# Mutating a nanobody against a bacterial phosphohexomutase domain protein

The target is a bacterial alpha-D-phosphohexomutase C-terminal domain-containing protein.

Target sequence: MIQEVYDVVGSFAMGRIDLHITEEIKQTVLANCKAGKYASFGNYTIEKVEDLDGFKFHLGNGEWVMIRASGTEPVLRVYSESSTQEKAEAILQACKHTILA

Starting nanobody, numbered sequentially along the chain: QVQLVESGGGLVQAGGSLRLSCAASGFTFSVWRMEWYRQAPGKEREGVALIEGSGHGTRYADSVKGRFTISRDNAKNTVYLQMNSLKPEDTAVYYCNVLSLSPDDGLAPYWGQGTQVTVSA

Computed backbone of the complex, before any changes:
């Protein structure tokens, strides 16, 4: 978890998980992201997607989740941001559940 | 490699204005939230302002609300801090910061060298 965000201007927390998967699953998830298959991650409705650096899914209220592929490993890295660490982790798990379902 | 270079600090009379700039390179600038921090002598570093990567949202420390404005120019990879109605208590070294990707695909904080702001009474 990220411990160096000293945010006296407000509460922001960021999370990260690595999904260790087969290359086939990795490419399927990336294709689904590109095709716009995902409308939500669990209870989080996707409002906008940016694909400048991986796929960044905006969830409203300053919350987001990003999926980035490792260039050389069968790994998808998932990053999130929310107002608390607990919420950032919840977003990561919702995303993981959805894309690996 | 991530680099952040602050500029625009200086000596100014109370009530005056300064605009700080932070030139960024080595990462996808528009993806990441940027922050300004400051550290006065003998005090802990404190957050001043932040701006989301898209420019969608900003937040400010209570002590600077209404006087400071953070902005960014994603075409120039630069974040700004417009400081108005400066007070002696704003005297500090101002740093820009980003929490972005490290070479091992983790997240790490990156700091600039800082720029000194001195507000005389």
């Amino acid at each position: 978890m990220i411990q160096e965000v000293y945010d006296v201007v407000g509460s922001f927390a960021m999370g990260r998980i690595d999904l260790h998967i087969t290359e086939e699953i990795k490419q399927t998830v990336l294709a689904n992201c590109k095709a716009g298959k995902y409308a939500s991650f669990g209870n989080y409705t996707i409002e906008k997607v940016e694909d400048l650096d991986g796929f960044k899914f905006h969830l409203g209220n300053g919350e987001w989740v990003m999926i980035r592929a490792s260039g050389t490993e069968p790994v998808l890295r998932v990053y999130s941001e929310s107002s608390t660490q607990e919420k950032a982790e919840a977003i990561l798990q919702a995303c993981k559940h959805t894309i690996l379902a | 490699q991530v680099q952040l270079v602050e500029s625009g600090g200086g000596l100014v009379q109370a009530g005056g204005s300064l605009r700080l700039s932070c030139a960024a390179s080595g990462f996808t600038f528009s993806v990441w939230r940027m922050e300004w921090y400051r550290q006065a002598p003998g005090k802990e570093r404190e957050g001043v302002a932040l701006i989301e990567g898209s420019g969608h949202g900003t937040r400010y420390a209570d002590s600077v609300k209404g006087r400071f404005t953070i902005s960014r120019d994603n075409a120039k990879n630069t974040v700004y801090l417009q400081m108005n109605s400066l007070k002696p208590e704003d005297t500090a070294v101002y740093y820009c910061n980003v929490l972005s990707l490290s070479p091992d695909d983790g997240l790490a904080p990156y700091w600039g060298q800082g720029t000194q702001v001195t507000v005389s009474a």

All structures and effects on binding described here are computed, and none has been tested by experiment.

## 1. V31W and L99M

Together, V31W in CDR1 and L99M in CDR3 are predicted to improve binding. Val31 contributes only a backbone hydrogen bond to the target's Lys56. Trp31 keeps it, hydrogen-bonds to target Glu50, and lies against Glu50 through Asp53, Lys56 and Met66. A broad indole ring plausibly covers surface that valine cannot reach.

Met99 retains leucine's contact with target Met14 but exchanges Ile2 and Val5 for Tyr6, while the binder's Thr28 picks up target Leu52. Both mutations are carried forward, and this variant becomes the reference, the best design so far.

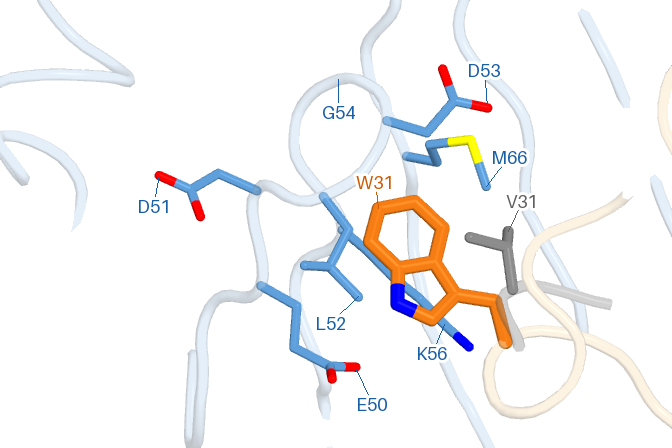
V31W beside target Glu50 through Gly54, Lys56 and Met66, with the old side chain gray, the new one orange and the target's residues blue. These views use one predicted model apiece and draw its polar contacts as dashes; some don't hold up in repeat predictions, and the text doesn't count them.

## 2. L107Y

The predicted effect of L107Y in CDR3 is strongly negative. Leu107 rests against the target's Met14 and Tyr79, whereas the tyrosine variant cannot be placed reliably on the target. The ring may be too large, or its hydroxyl poorly accommodated. Leucine stays.

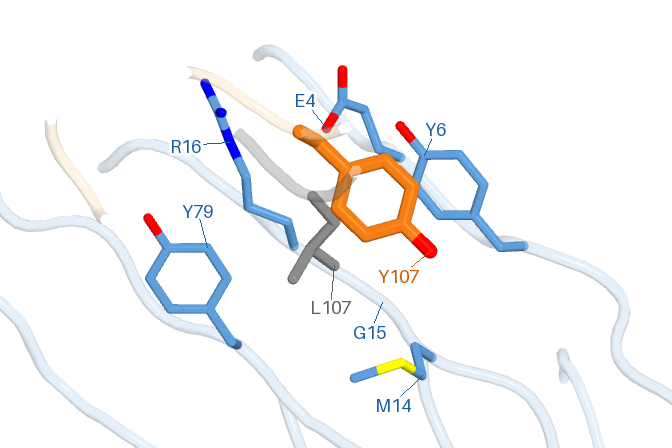
L107Y laid onto the reference pose, near target Met14, Arg16 and Tyr79.

## 3. W31R

W31R is predicted to impair binding severely. Arginine might seem a natural partner for the target's Glu50, Asp51 and Asp53, yet no dependable complex emerges. Tryptophan also touches nonpolar Leu52 and Met66 there, so broad packing probably matters more than opposite charge. Trp31 is retained.

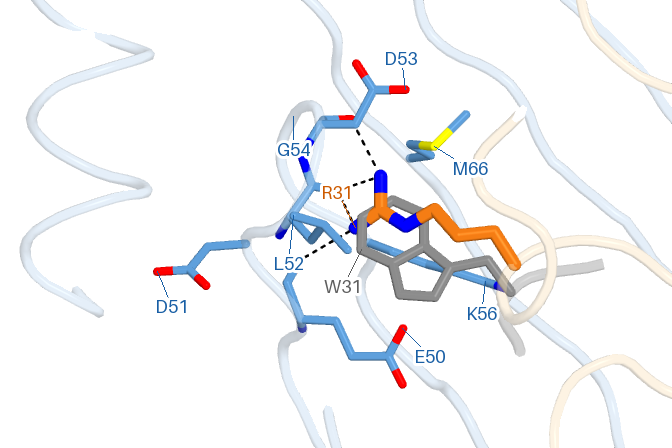
W31R with target Glu50, Asp51, Leu52, Asp53, Lys56 and Met66.

## 4. W31E

W31E is predicted to be highly damaging. The modeled binding mode becomes uncertain: glutamate removes the ring and would bring negative charge to an acidic stretch of the target. Since both charges fare badly, the lost ring is the likelier common cause. The reference is unchanged.

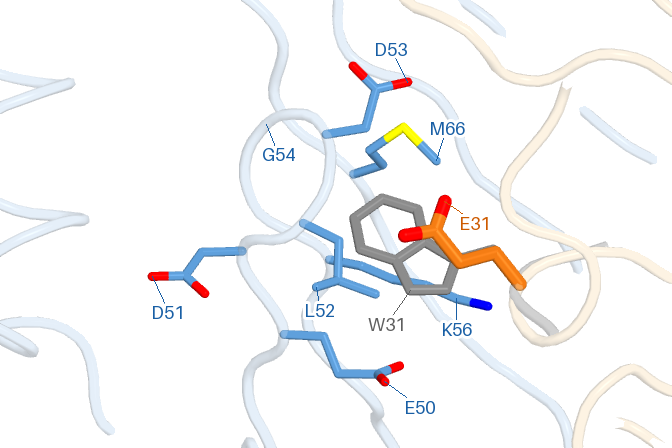
W31E superimposed on the reference pose, beside target Glu50 through Gly54, Lys56 and Met66.

## 5. E52S and L101K

Combining E52S in CDR2 with L101K in CDR3 has a large negative predicted effect. In the reference, the binder's Glu52 touches target Phe12, and Leu101 leans on target Arg68 and Tyr79. The variant has no trustworthy pose. Serine may be too short, and lysine could repel Arg68, but the two effects cannot be separated. Neither mutation is kept.

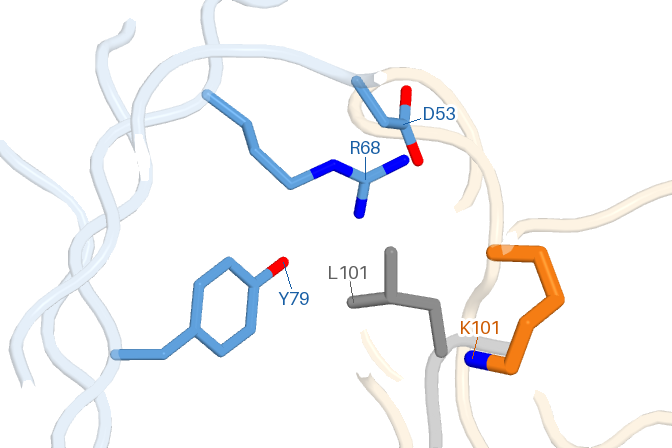
L101K near target Asp53, Arg68 and Tyr79.

## 6. L107F

L107F is predicted to impair binding greatly. As with tyrosine, leucine's contacts with target Met14 and Tyr79 give way to an unreliable placement. Phenylalanine has no hydroxyl, so aromatic bulk or shape is the more probable problem. Leu107 remains.

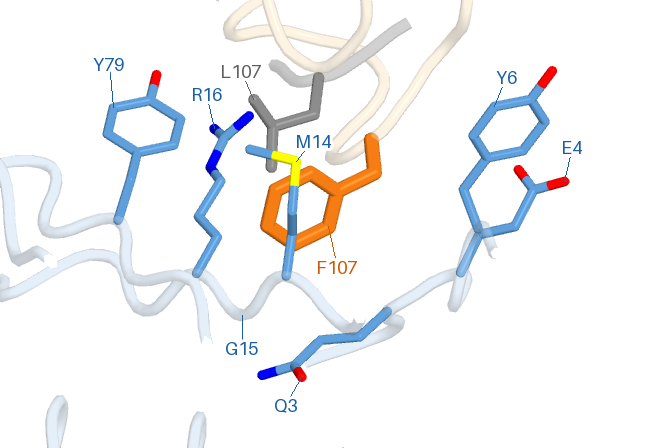
L107F among target Tyr6, Met14, Arg16 and Tyr79.

## 7. M99P and G106D

For the CDR3 pair M99P and G106D, the predicted effect is strongly negative. Met99 sits against target Tyr6 and Met14, and Gly106 only grazes Arg16 and Tyr79. The variant yields no convincing complex. Proline restricts the backbone and aspartate adds charge, and either might disturb the loop. Both are discarded.

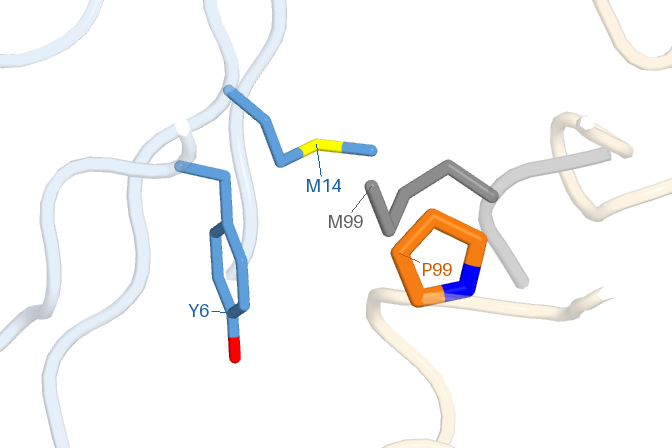
M99P next to target Tyr6 and Met14.

## 8. L50F and D105Y

L50F in CDR2 with D105Y in CDR3 is predicted to be very damaging. The binder's Leu50 touches target Phe12. Asp105 forms salt bridges with target Arg68 and Arg77, and backbone hydrogen bonds with Arg16 and Tyr79. With both replaced by aromatic rings, the pose is unresolved. Crowding is possible at either site, and the reference stands.

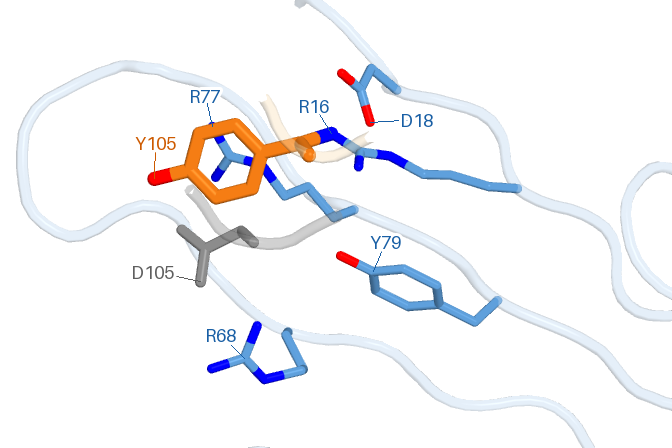
D105Y with target Arg16, Arg68, Arg77 and Tyr79.

## 9. D105N

D105N is predicted to be advantageous. Asn105 gives up the salt bridges to target Arg68 and Arg77, but preserves the packing against Arg77 and the backbone hydrogen bonds to Arg16 and Tyr79. The contacts do not explain the gain, although a neutral amide may be cheaper to strip of water than a carboxylate. This variant becomes the reference.

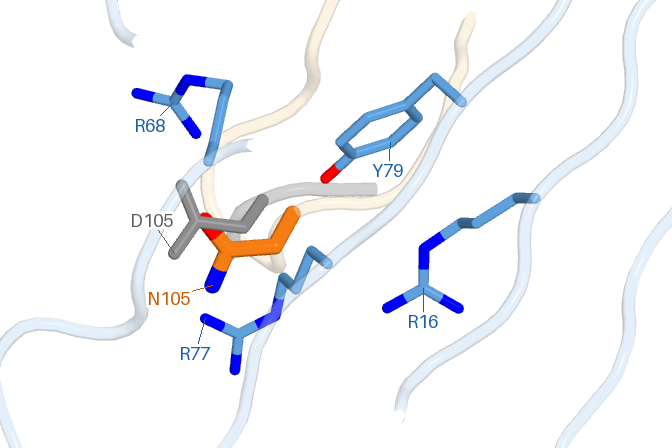
D105N with target Arg16, Arg68, Arg77 and Tyr79.

## 10. L50H and G106L

The predicted effect of L50H and G106L together is positive. His50 contacts target Val9 where leucine contacted Phe12, and the binder's Glu35 now meets Phe12. Leu106 rests against target Arg16, which glycine only skims; arginine's long hydrocarbon stem can offer useful packing surface. The binder's Asn105 also gains a hydrogen bond to target Arg68. Credit cannot be divided from this comparison, and both mutations enter the reference.

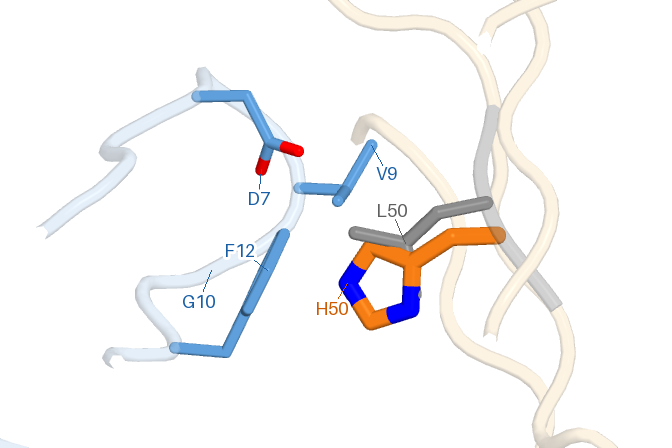
L50H near target Asp7, Val9, Gly10 and Phe12.

## 11. L106R and L107G

L106R with L107G is predicted to impair binding severely. The two leucines cover target Arg16, Met14 and Tyr79, and without them the nanobody has no well-defined placement. Arg106 could repel Arg16, while Gly107 has no side chain to pack. Both leucines are kept.

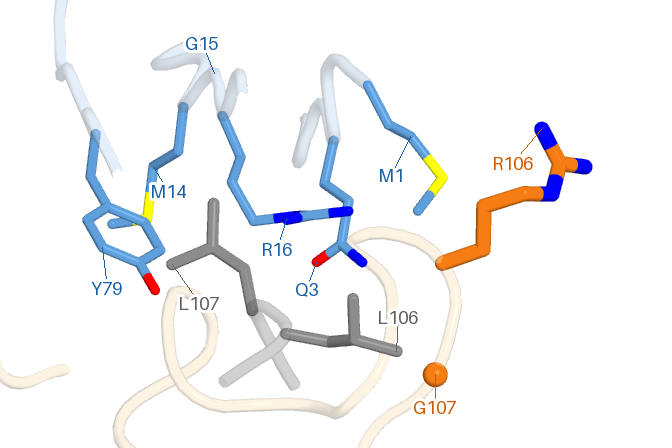
L106R and L107G laid onto the reference pose, near target Met14, Arg16 and Tyr79.

## 12. L101M and L107S

A large negative effect is predicted for L101M with L107S. Both original leucines touch target Tyr79, with Leu101 also reaching Arg68 and Leu107 reaching Met14. The variant's pose is unreliable. Small, polar serine is the more drastic substitution and the likelier culprit, though methionine is not tested alone. The reference is retained.

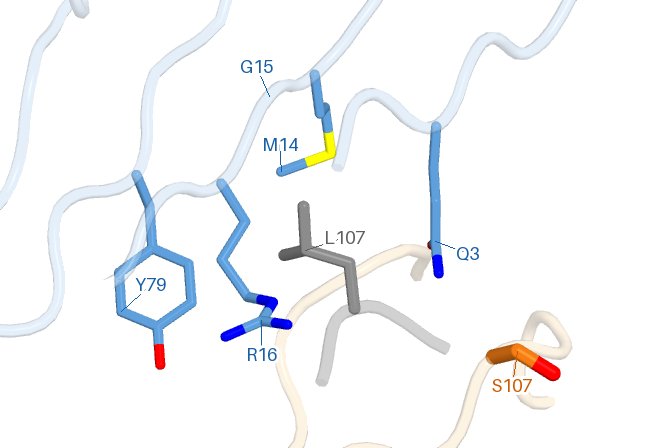
L107S overlaid on the reference pose, beside target Met14, Arg16 and Tyr79.

## 13. S30R and N105Y

S30R in CDR1 with N105Y is predicted to impair binding. Ser30 only brushes target Leu52, whereas Arg30 packs against it and forms a salt bridge with target Glu50. The binder's Thr28 also hydrogen-bonds to target Asp53.

Tyr105 keeps asparagine's contacts with target Arg77 and Tyr79 but loses the hydrogen bond to Arg68. Both variants containing Tyr105 fare poorly, which suggests that a compact polar residue suits this site, although each has a second mutation. Neither change is adopted.

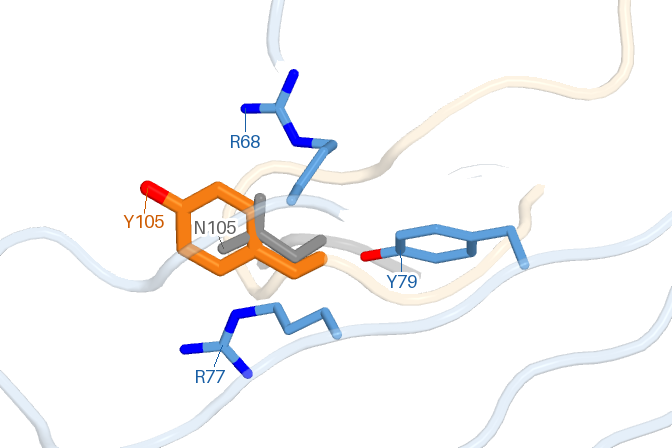
N105Y beside target Arg68, Arg77 and Tyr79.

## 14. T28G and G47T

T28G in CDR1 and G47T in the framework are jointly predicted to be highly damaging. Gly28 loses threonine's contact with target Leu52. Thr47 only skirts target Val9 and Gly10, much as glycine skirts Val8 and Val9.

The nanobody shifts. Its Tyr37 gains packing and a hydrogen bond with target Val9, and its Arg33 packs against Glu81. However, Trp31, Glu35 and His50 lose target Phe55, Phe12 and Val9, respectively. The new contacts apparently do not compensate, and the reference stands.

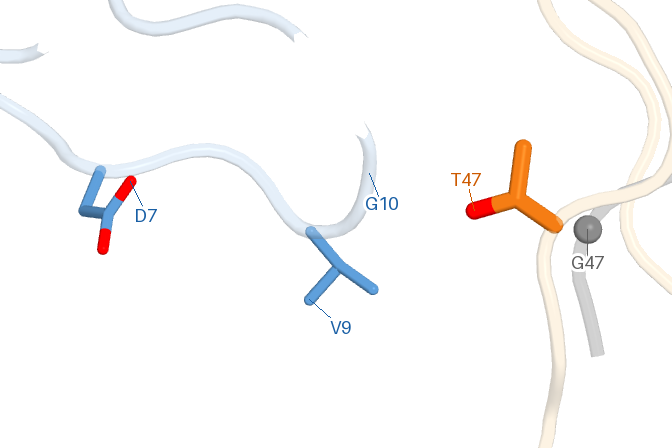
G47T near target Asp7, Val9 and Gly10.

## 15. S30A and L107T

The predicted effect of S30A with L107T is strongly negative, and no credible pose is found. Ser30 has only a glancing contact with target Leu52, so the change at 107 is the likelier cause. Threonine is shorter and more polar than leucine and may not span target Met14 and Tyr79. Both mutations are dropped.

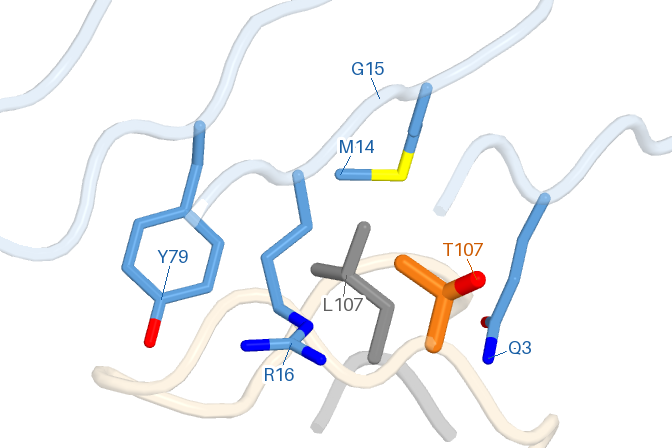
L107T laid onto the reference pose, near target Met14, Arg16 and Tyr79.

## 16. E46Q and H50T

E46Q in the framework and H50T are predicted to be tolerated, with essentially no change. Gln46 loses a marginal contact with target Val8, and Thr50 touches target Val9 as histidine does. The binder's Arg59 takes over from Glu35 against target Phe12. Position 50 thus seems to have some latitude, but the reference keeps Glu46 and His50.

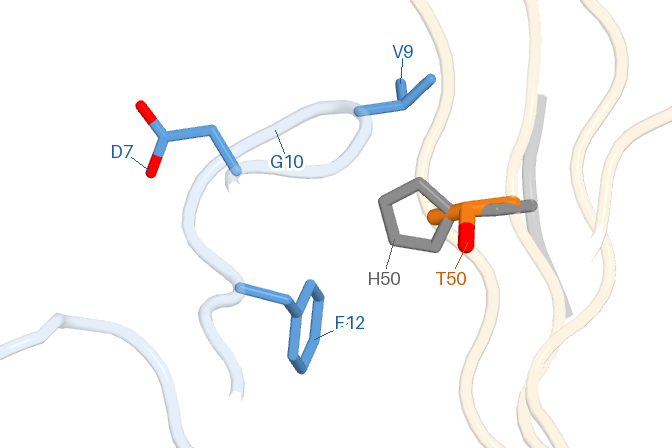
H50T with target Asp7, Val9, Gly10 and Phe12.

## 17. L106Y and L107P

L106Y with L107P is predicted to impair binding greatly. Tyr106 leaves target Arg16 and scarcely reaches Tyr79, while Pro107 contacts Arg16 instead of Met14 and Tyr79. The pose moves, separating the binder's Glu35 from target Phe12 and His50 from Val9. A reshaped CDR3 may therefore disturb contacts well beyond the loop. The leucines stay.

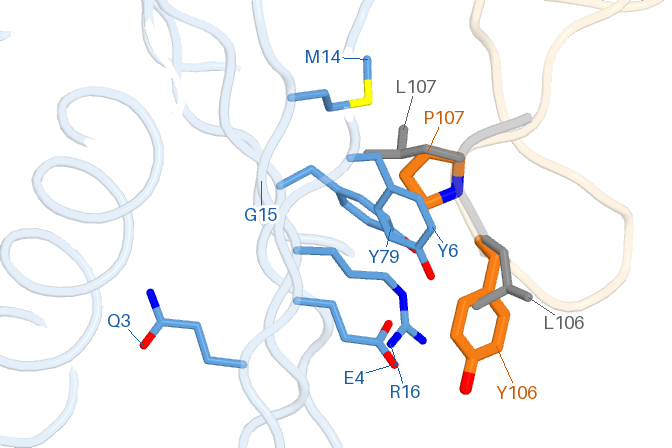
L106Y and L107P near target Tyr6, Met14, Arg16 and Tyr79.

## 18. W31V and H50L

Restoring two starting residues through W31V and H50L is predicted to be very damaging. Trp31 spreads across target Glu50 through Asp53, Phe55, Lys56 and Met66, and His50 touches Val9. The variant cannot be positioned with confidence. Given the other substitutions at 31, losing the indole is the probable main cause. Neither reversion is kept.

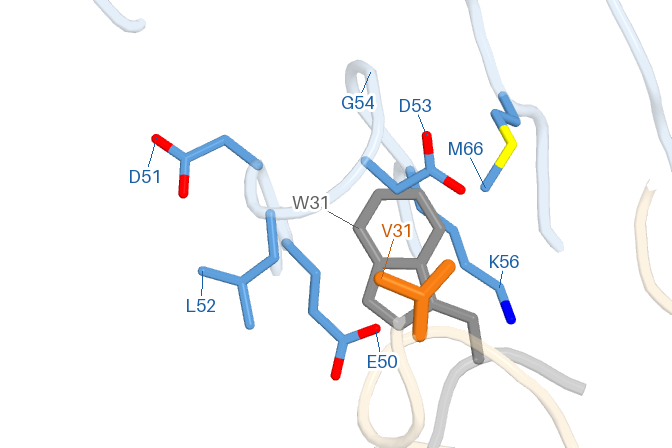
W31V beside target Glu50 through Gly54, Lys56 and Met66.

## What the target wants from a binder

The best design is variant 10, which carries V31W, L50H, L99M, D105N and G106L. Its interface is modeled with confidence, and its predicted binding is far better than that of the start.

Final sequence: QVQLVESGGGLVQAGGSLRLSCAASGFTFSWWRMEWYRQAPGKEREGVAHIEGSGHGTRYADSVKGRFTISRDNAKNTVYLQMNSLKPEDTAVYYCNVMSLSPDNLLAPYWGQGTQVTVSA

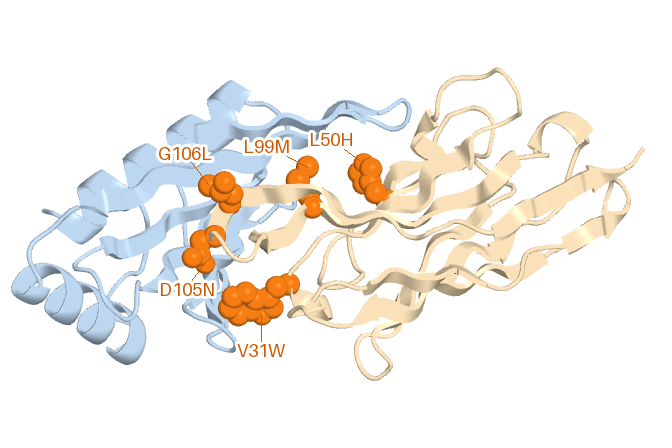
The whole final complex, with the target pale blue, the binder pale orange and side chains that differ from the start as orange spheres.

In CDR1, the predictions favor a broad aromatic side chain at 31, where tryptophan covers the target's Glu50 through Asp53, Phe55, Lys56 and Met66. Beside it, Trp32 packs against target Met14, Trp64 and Met66, and Arg33 touches Phe12 and pairs with Glu81, though neither is varied here. Thr28 adds contact with target Leu52.

In CDR3, they favor leucine at 107, against target Met14 and Tyr79. Nonpolar Met99, Leu101 and Leu106 extend this packing across Met14, Arg68, Tyr79 and Arg16, although their individual contributions are not isolated. At 105, neutral asparagine is preferred to aspartate despite the neighboring target arginines. In CDR2, either histidine or threonine at 50 appears to serve against target Val9.

The clearest things to avoid are charged replacements for Trp31 and aromatic rings at 107. Paired mutations also argue against small residues or proline at 107 and tyrosine at 105. Overall, the predictions favor well-fitted packing over added charge, even where the target's surface is itself charged.